# Substitutions in a minibinder against a Eubacteriales cofactor biosynthesis domain protein

The starting design was an 88-residue minibinder with three helices, modelled against a dinitrogenase iron-molybdenum cofactor biosynthesis domain-containing protein from Eubacteriales. All structures and binding outcomes here were computed, and none was measured.

Target sequence: MKIAIPYADGLVFQHFNEASLFKIYTVDDFDILSSGLVTISQGTPAQTAESLREQGVNVVICGNIGVASLLNLQDAKIQVMGGAYGEADAQVESFLNGQLHFETKESRREQKDGESNGNVSACGSTQCF

Starting binder: PSEEEILEELAEEILEEEFEDYIDYIYEADEQGQDDDDEEAYNMLYNMRKASEKVRAKLQALGIKISETTIYLFLLNLLIKKARKKKQ

A model of the two together, with the target as the first chain:
């Protein structure tokens, strides 16, 4: 099975319809067997889907994707998993483990926690002197 | 009922409850040949991930183990089918 990810500098490139560089993974049920970078000429959504189909791609893992691109991938019998972000290799490993995502809630939580002034005294703990 | 039938029922239910606007969005974008990766496209993809988590939780409560990735792919494929069936 082959998985393609729109790729930039180790990361999932977020705009599938603007992507020309893809990392294509050859996977067995649980393992990445090999991977390589492939350049796909930018063109119509149909041309991109056909190019990926010719590469033997079965699944695309991507960030955001436009409807025409999505539909053309589906027409080419390529399944699409959107909303991915972060390290491309990690997204493939999550897919193989049957997991969709592992970072979105942490990012939001960290942003919320930054509002609190951490100078609250240690008297809020049981070890406050 | 088989695990696949239960998944299909839950998928139909959640798509009807939460994704009807996205069916219309896909239908209209397809007619126009639109390929914008706008905020609505992002919201659809994000909400599909949340829906997959909800369906997995319901299946797990029934003792059914289907991965979130399998559920996601099933839901998205079904959503697109519904949008295209609307054309007919």
């Amino acid at each position: 099975m082959k998985i393609a990810i729109p790729y930039a500098d180790g990361l999932v490139f977020q705009h599938f319809n603007e992507a020309s560089l893809f990392k294509i993974y050859t996977v067995d049920d649980f393992d990445i067997l090999s991977s390589g970078l492939v350049t796909i000429s930018q063109g119509t959504p149909a041309q991109t889907a056909e190019s990926l189909r010719e590469q033997g791609v079965n699944v695309v893992i991507c960030g955001n994707i436009g409807v025409a691109s999505l539909l053309n991938l589906q027409d080419a019998k390529i399944q699409v998993m959107g909303g991915a972000y972060g390290e491309a290799d990690a997204q493939v490993e999550s897919f193989l483990n049957g997991q969709l995502h592992f970072e979105t809630k942490e990012s939001r939580r960290e942003q919320k926690d930054g509002e609190s002034n951490g100078n609250v005294s240690a008297c809020g703990s049981t070890q406050c002197f | 009922p088989s695990e696949e039938e239960i998944l299909e029922e839950l998928a139909e239910e959640i798509l009807e409850e939460e994704f009807e606007d996205y069916i219309d969005y896909i239908y209209e974008a397809d007619e126009q040949g639109q390929d914008d990766d706008d905020e609505e496209a992002y919201n659809m993809l994000y909400n599909m991930r949340k829906a997959s988590e909800k369906v997995r939780a319901k299946l797990q409560a029934l003792g059914i183990k289907i991965s979130e990735t399998t559920i996601y792919l099933f839901l998205l494929n079904l959503l697109i089918k519904k949008a295209r069936k609307k054309k007919q």

The binder's first helix rested on target Val67 and Leu71, and the acidic loop after it lay along target His15, Asn17 and Asn64 through Ser69. The second helix crossed target Ile65 and Gly82, while the third covered target Leu70, Met81, Phe95 and Leu100. Substitutions are numbered on the binder, and each round was compared with the current lead, initially this design.

## Round 1: A29V + E68W + I80P

Binder Ala29 touched target Val67, Glu68 made a backbone hydrogen bond with target Gly98, and Ile80 lay against target Leu70, Leu71 and Gln74. Predicted binding was reduced. The pose shifted, Trp68 traded the Gly98 bond for contact with target Met81 and Phe129, and Pro80 kept only Leu71. A proline this far into a helix may also have distorted it.

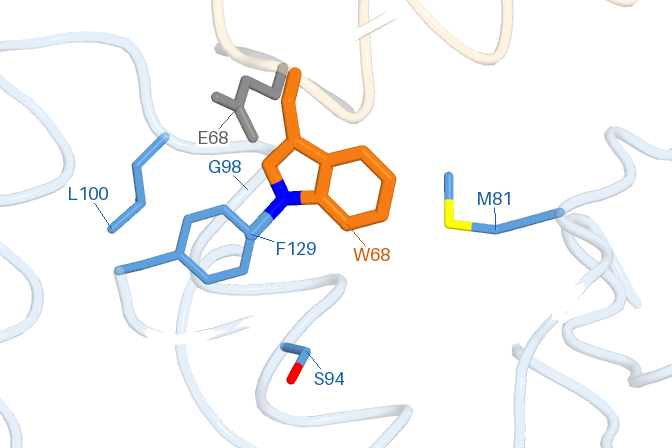
E68W near target Met81, Gly98 and Phe129, with the old side chain gray, the new one orange and target residues blue. Throughout, dashed lines are the polar contacts of just the one model drawn; the text follows the consensus of the predictions, so the two can differ.

## Round 2: L45Y

Leu45, in the binder's second helix, sat against target Asn64, Ile65 and Gly82. The variant was expected to be a stronger binder and became the current lead. Tyr45 reached target Leu70 and hydrogen-bonded to the Ile65 backbone. Tyrosine probably suits this site because its ring covers nonpolar surface while its hydroxyl satisfies a main-chain polar group.

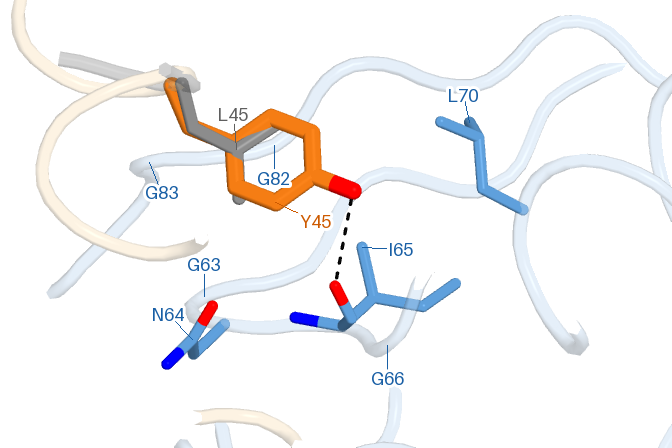
L45Y beside target Ile65, Leu70 and Gly82.

## Round 3: D37E + A41S + E53Y + T69P

The binder's loop residue Asp37 hydrogen-bonded to target His15 and Asn64, and Ala41 grazed Asn64. Glu53 touched target Phe102, and Thr69 lay on target Met81 and Phe95. Predicted binding improved, and all four were carried forward.

The longer Glu37 reached the backbone of target Phe16 and Asn17, whose amides would suit a carboxylate. Ser41 hydrogen-bonded to Asn64, and Tyr53 stayed on Phe102. Pro69 added target Leu100 from the start of the third helix, where proline is usually comfortable. The gain could not be assigned to any one substitution.

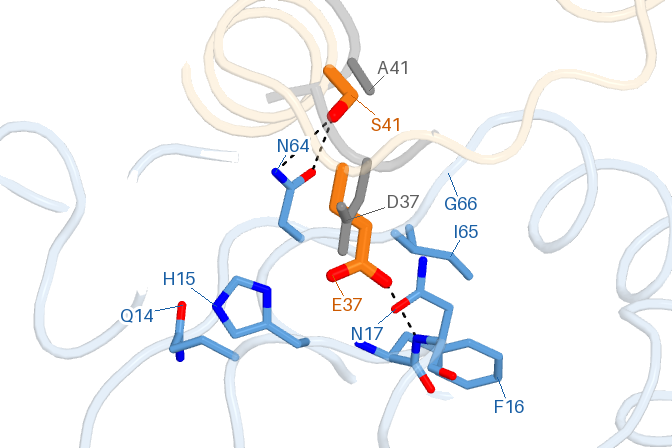
D37E and A41S near target His15, Phe16, Asn17 and Asn64.

## Round 4: E20P + I26V + R56K

Binder Glu20 had no lasting target contact, Ile26 brushed target Val67, and Arg56 hydrogen-bonded to the target's Gly98 backbone. The set was predicted to be harmful. The shorter Lys56 lost that bond, though proline in the first helix could equally have been responsible.

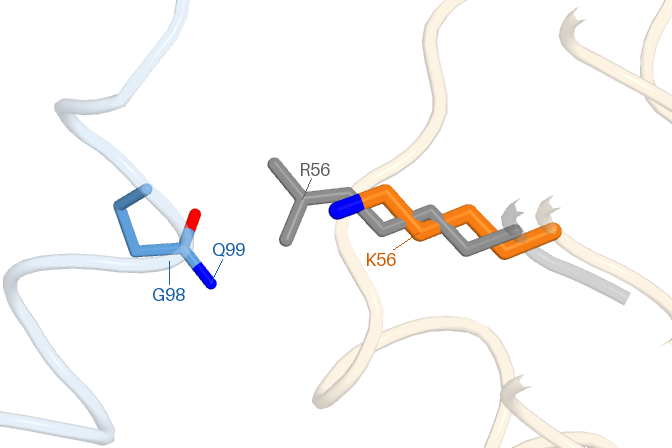
R56K near target Gly98 and Gln99.

## Round 5: E9A + D30I + Q34S

Binder Glu9 was off the interface, Asp30 touched target Leu71, and Gln34 shared a backbone hydrogen bond with target Ala68. These substitutions were predicted to be helpful and joined the current lead. Ile30 and Ser34 kept the same partners, while binder Tyr42 settled against target Gly63 and Asn64. Isoleucine plausibly suited Leu71 better than a carboxylate did, but it was not tested alone.

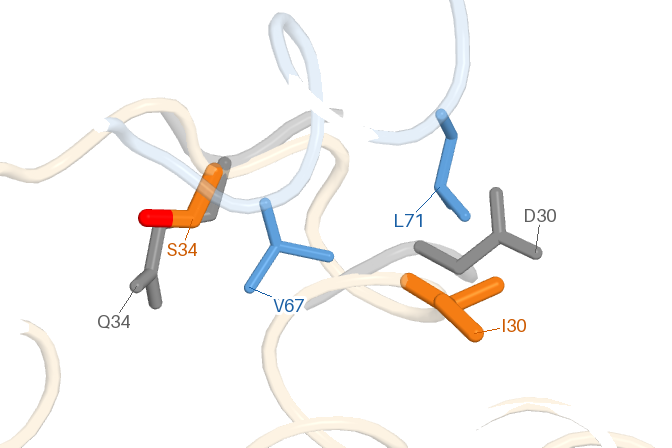
D30I and Q34S near target Val67 and Leu71.

## Round 6: I30D + D36G + Y45L + P69T

Binder Ile30 touched target Leu71, Asp36 skimmed target Gly66, Tyr45 bonded to target Ile65, and Pro69 lay in the target's Met81 patch. A weaker binder was expected. Leu45 lost the hydrogen bond and Leu70, consistent with round 2, and Thr69 lost target Leu100.

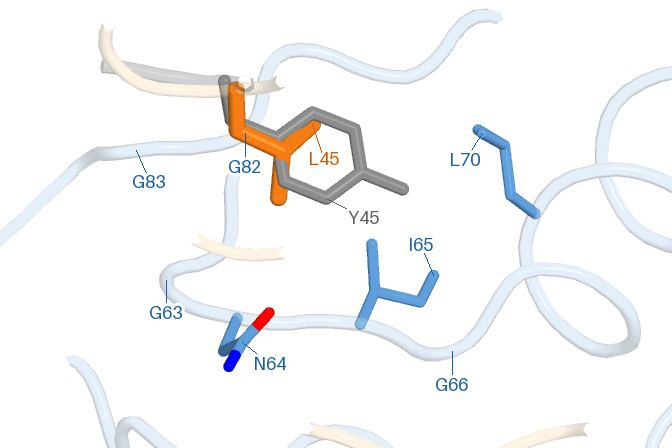
Y45L beside target Ile65, Leu70 and Gly82.

## Round 7: L76K

Leu76, in the binder's third helix, rested on target Leu70. Predicted binding fell. Lys76 left Leu70, hydrogen-bonding to target Gln74 and Gln79 and touching Val80. Those bonds apparently did not repay the cost of replacing leucine with a charge beside a nonpolar patch.

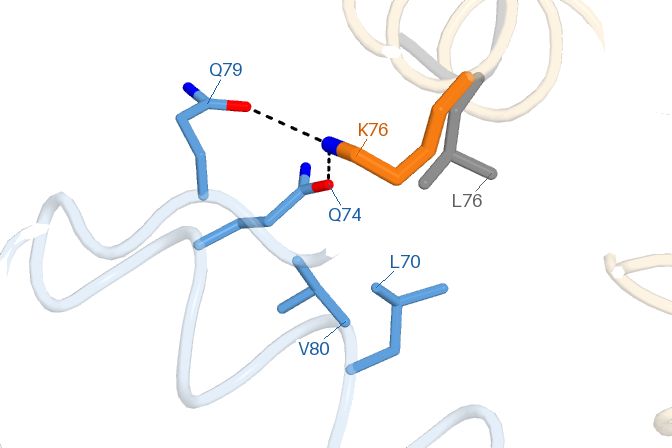
L76K near target Leu70, Gln74, Gln79 and Val80, with the old binder overlaid on the new pose.

## Round 8: A29V + Y46A + L76T

Binder Ala29 touched target Val67, Tyr46 grazed target Gly83 and Phe102, and Leu76 met target Leu70. Predicted binding was sharply reduced. Val29 kept its partner, but Ala46 no longer reached Phe102, and both Thr76 and binder Ile80 lost Leu70. Thinner nonpolar packing was a likely contributor.

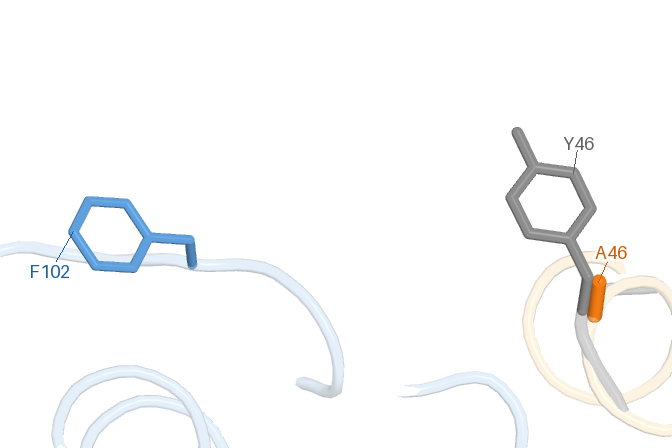
Y46A near target Phe102.

## Round 9: Y45M

Binder Tyr45 covered target Ile65, Leu70 and Gly82 and bonded to the Ile65 backbone. Methionine was predicted to be harmful. It retained contact with Ile65 and Gly82 but lost Leu70 and the hydrogen bond, suggesting that nonpolar bulk alone was not enough here.

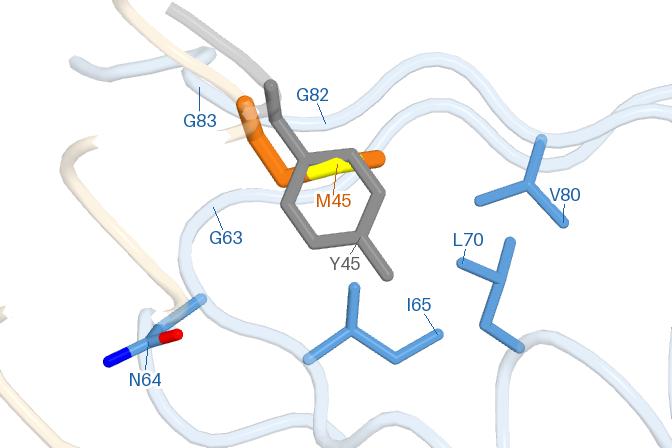
Y45M near target Ile65, Leu70 and Gly82.

## Round 10: E37S + Y45R + Y72T

All three binder residues hydrogen-bonded to target backbone: Glu37 at Phe16 and Asn17, Tyr45 at Ile65, and Tyr72 at Gly82. The variant was expected to be a far weaker binder. It could not be placed reliably on the target, so no new contacts could be read. Removing several anchors together may have been the cause.

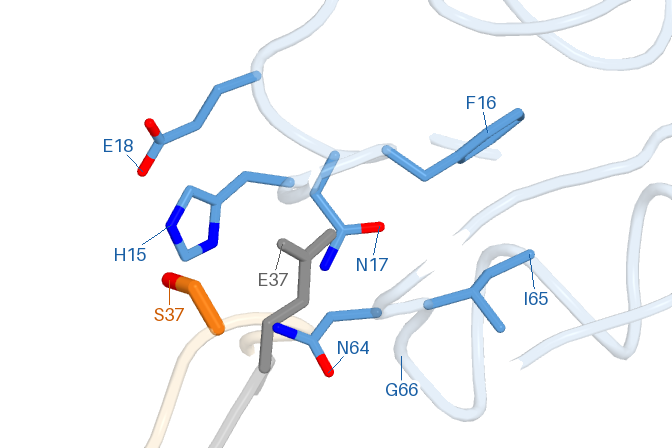
E37S with target His15, Phe16 and Asn17.

## Round 11: D35S + Y45H + R49F

Binder Asp35 hydrogen-bonded to target Ser69, Tyr45 to target Ile65, and Arg49 to target Gly82, Gln91 and His101. Predicted binding dropped steeply. His45 preserved the Ile65 bond but missed Leu70, and Ser35 lost steady contact. Phe49 lay on target Leu100 and Phe102 but could not replace arginine's hydrogen bonds, so the damage was probably shared.

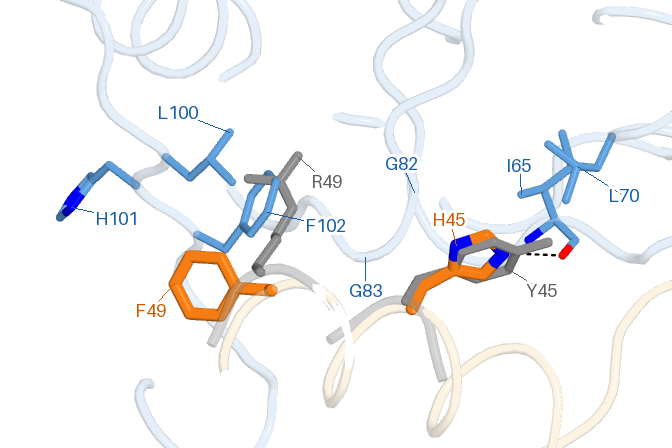
R49F and Y45H near target Ile65, Gly82, Leu100 and Phe102.

## Round 12: E37S + E39W + L76N

Binder Glu37 engaged target His15 through Asn17, Glu39 had no regular partner, and Leu76 touched target Leu70. The combination was predicted to be very harmful. Neither Ser37 nor Trp39 held the target, Asn76 only skimmed it, and binder Asp35 lost contacts with target Gly66 and Ser69. The loop and third helix both seemed to loosen.

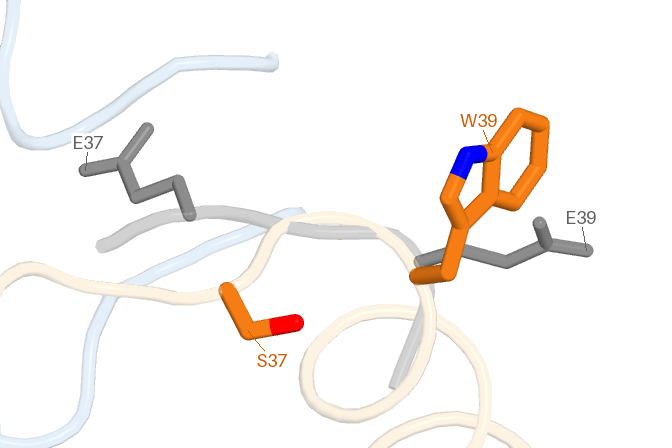
E37S and E39W, with the old binder overlaid on the new pose and no target residue near enough to draw.

## Round 13: E37K

Binder Glu37 hydrogen-bonded to target His15, Asn17 and the Phe16–Asn17 backbone. This substitution alone greatly reduced predicted binding. Lys37 kept a bond to His15 but lost the others. An amine cannot accept hydrogen bonds from backbone amides as a carboxylate does, which probably explains the cost.

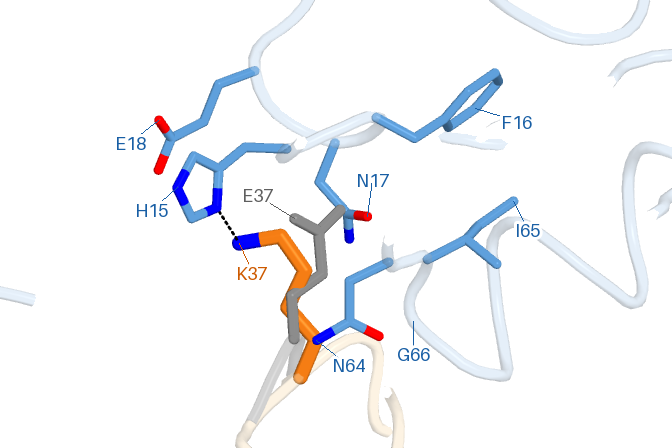
E37K beside target His15, Phe16 and Asn17.

## Round 14: E39W + Y72F + R84E

Binder Glu39 made no steady contact, and Arg84 brushed target Leu71. Tyr72 lay on target Met81 and Leu100 and bonded to the Gly82 backbone. The result was expected to be a weaker binder. Phe72 stayed on Met81 but lost Leu100 and the bond, and binder Tyr42 lost packing too. The missing hydroxyl was a plausible cause, though not an isolated one.

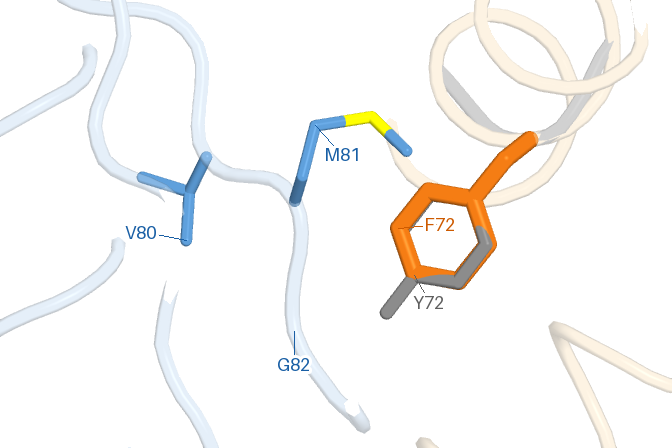
Y72F near target Met81 and Gly82, with the old binder overlaid on the new pose.

## Round 15: E37N + E39G + K50F + N77H

Binder Glu37 held target His15 through Asn17, Glu39 was free, Lys50 touched target Phe102, and Asn77 bonded to target Gln74. Predicted binding was much reduced. Asn37 retained only target Asn64 and Ile65, Phe50 scarcely met Phe102, and His77 lost its partner. The loss at position 37 echoed round 13, and glycine may have destabilized the second helix.

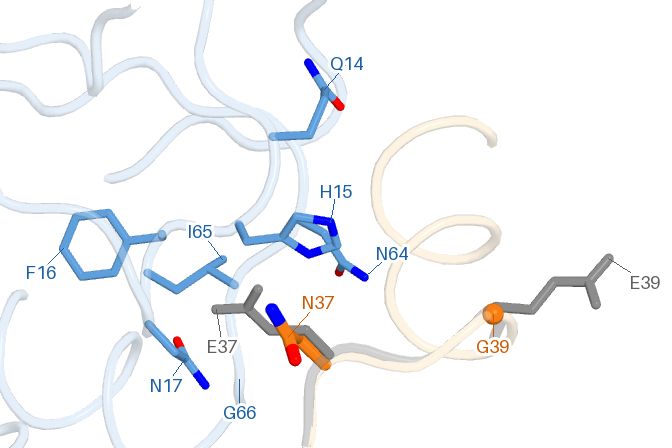
E37N and E39G near target His15, Asn17 and Asn64.

## Round 16: Y25R + A29D + L76Y

Binder Tyr25 grazed target Val67, Ala29 sat against it, and Leu76 touched target Leu70. A much weaker binder was predicted. Arg25 lost contact, and Asp29 put a charge against the valine, probably at a cost. Tyr76 kept Leu70, but its bulk may explain why binder Ile80 no longer reached that residue.

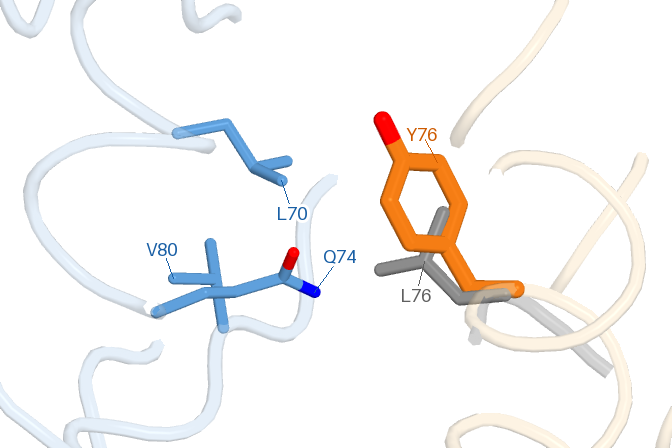
L76Y near target Leu70, Gln74 and Val80.

## Round 17: K50V

Lys50, in the binder's second helix, leaned on target Phe102. Predicted binding was essentially unchanged, and the current lead was kept. Val50 touched the same ring, suggesting that this contact did not need lysine's charge.

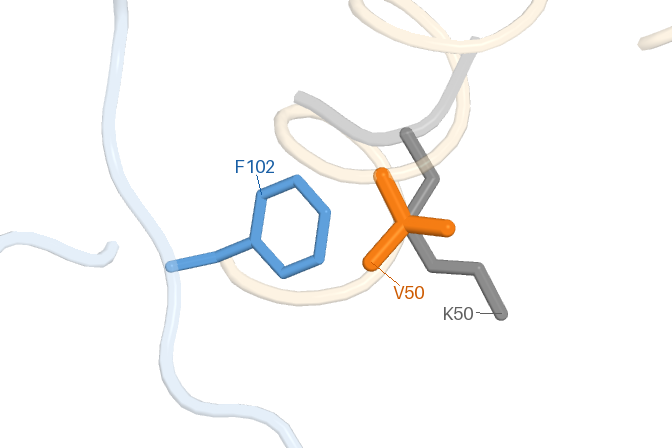
K50V beside target Phe102.

## Round 18: S34Q + E37D + Y45L + P69T

These substitutions restored starting residues where binder Ser34 met target Ala68, Glu37 met target Phe16 and Asn17, Tyr45 met target Ile65, and Pro69 met target Leu100. Together they were predicted to be very harmful. Gln34 kept its backbone bond, but Asp37 fell short of Phe16 and Asn17, Leu45 lost Ile65 and Leu70, and Thr69 lost Leu100. This suggested that reach mattered at position 37 as well as charge.

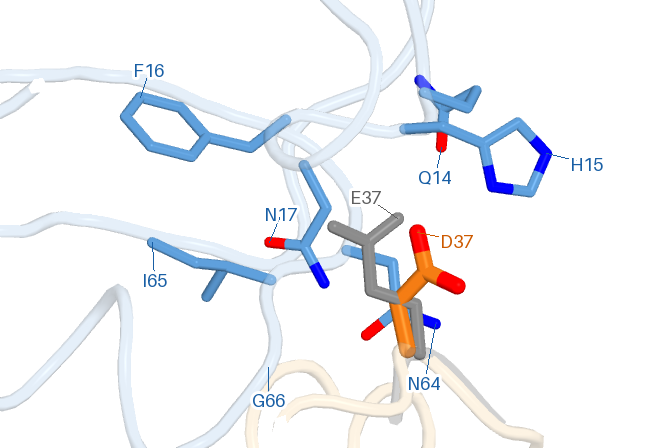
E37D near target His15, Phe16, Asn17 and Asn64.

## Round 19: D38S

The binder's loop residue Asp38 hydrogen-bonded to target Asn64 through its own backbone. Serine was predicted to be harmless but no better, so it was not adopted. Ser38 made the same bond, as might be expected for a main-chain contact.

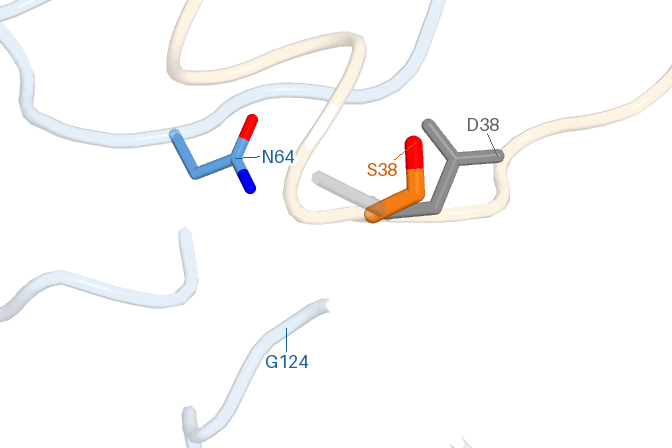
D38S near target Asn64 and Gly124.

## The final design and what this target wants

The best design came from round 5 and carried E9A + D30I + Q34S + D37E + A41S + L45Y + E53Y + T69P. It was expected to be a far stronger binder than the start, with a confidently modelled interface.

Final binder: PSEEEILEALAEEILEEEFEDYIDYIYEAIEQGSDDEDEESYNMYYNMRKASYKVRAKLQALGIKISEPTIYLFLLNLLIKKARKKKQ

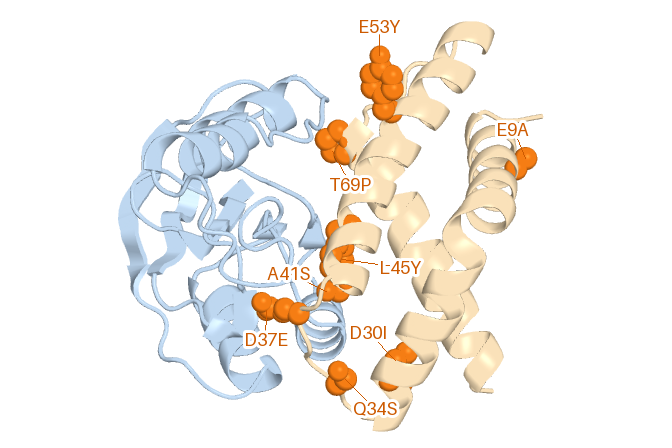
The final complex, with the target pale blue, the binder pale orange and the substituted side chains as orange spheres.

The predictions favored side chains that reach the target's exposed backbone, supported by nonpolar packing. Single substitutions gave the clearest evidence: glutamate at binder position 37 for target Phe16 and Asn17, tyrosine at 45 for target Ile65 and Leu70, and leucine at 76 against Leu70.

Grouped substitutions gave more tentative support to binder Asp35, Ser41, Arg49 and Tyr72 as hydrogen-bonding partners, and to Ile30, Pro69 and Ile80 on the target's nonpolar patches. Binder positions 38 and 50 tolerated the replacements tried alone.

The predictions argued against shortening or reversing the charge of binder Glu37, giving up tyrosine at 45, or placing polar residues at 76. Less certainly, they also disfavored a charge against target Val67 and proline in the middle of a binder helix.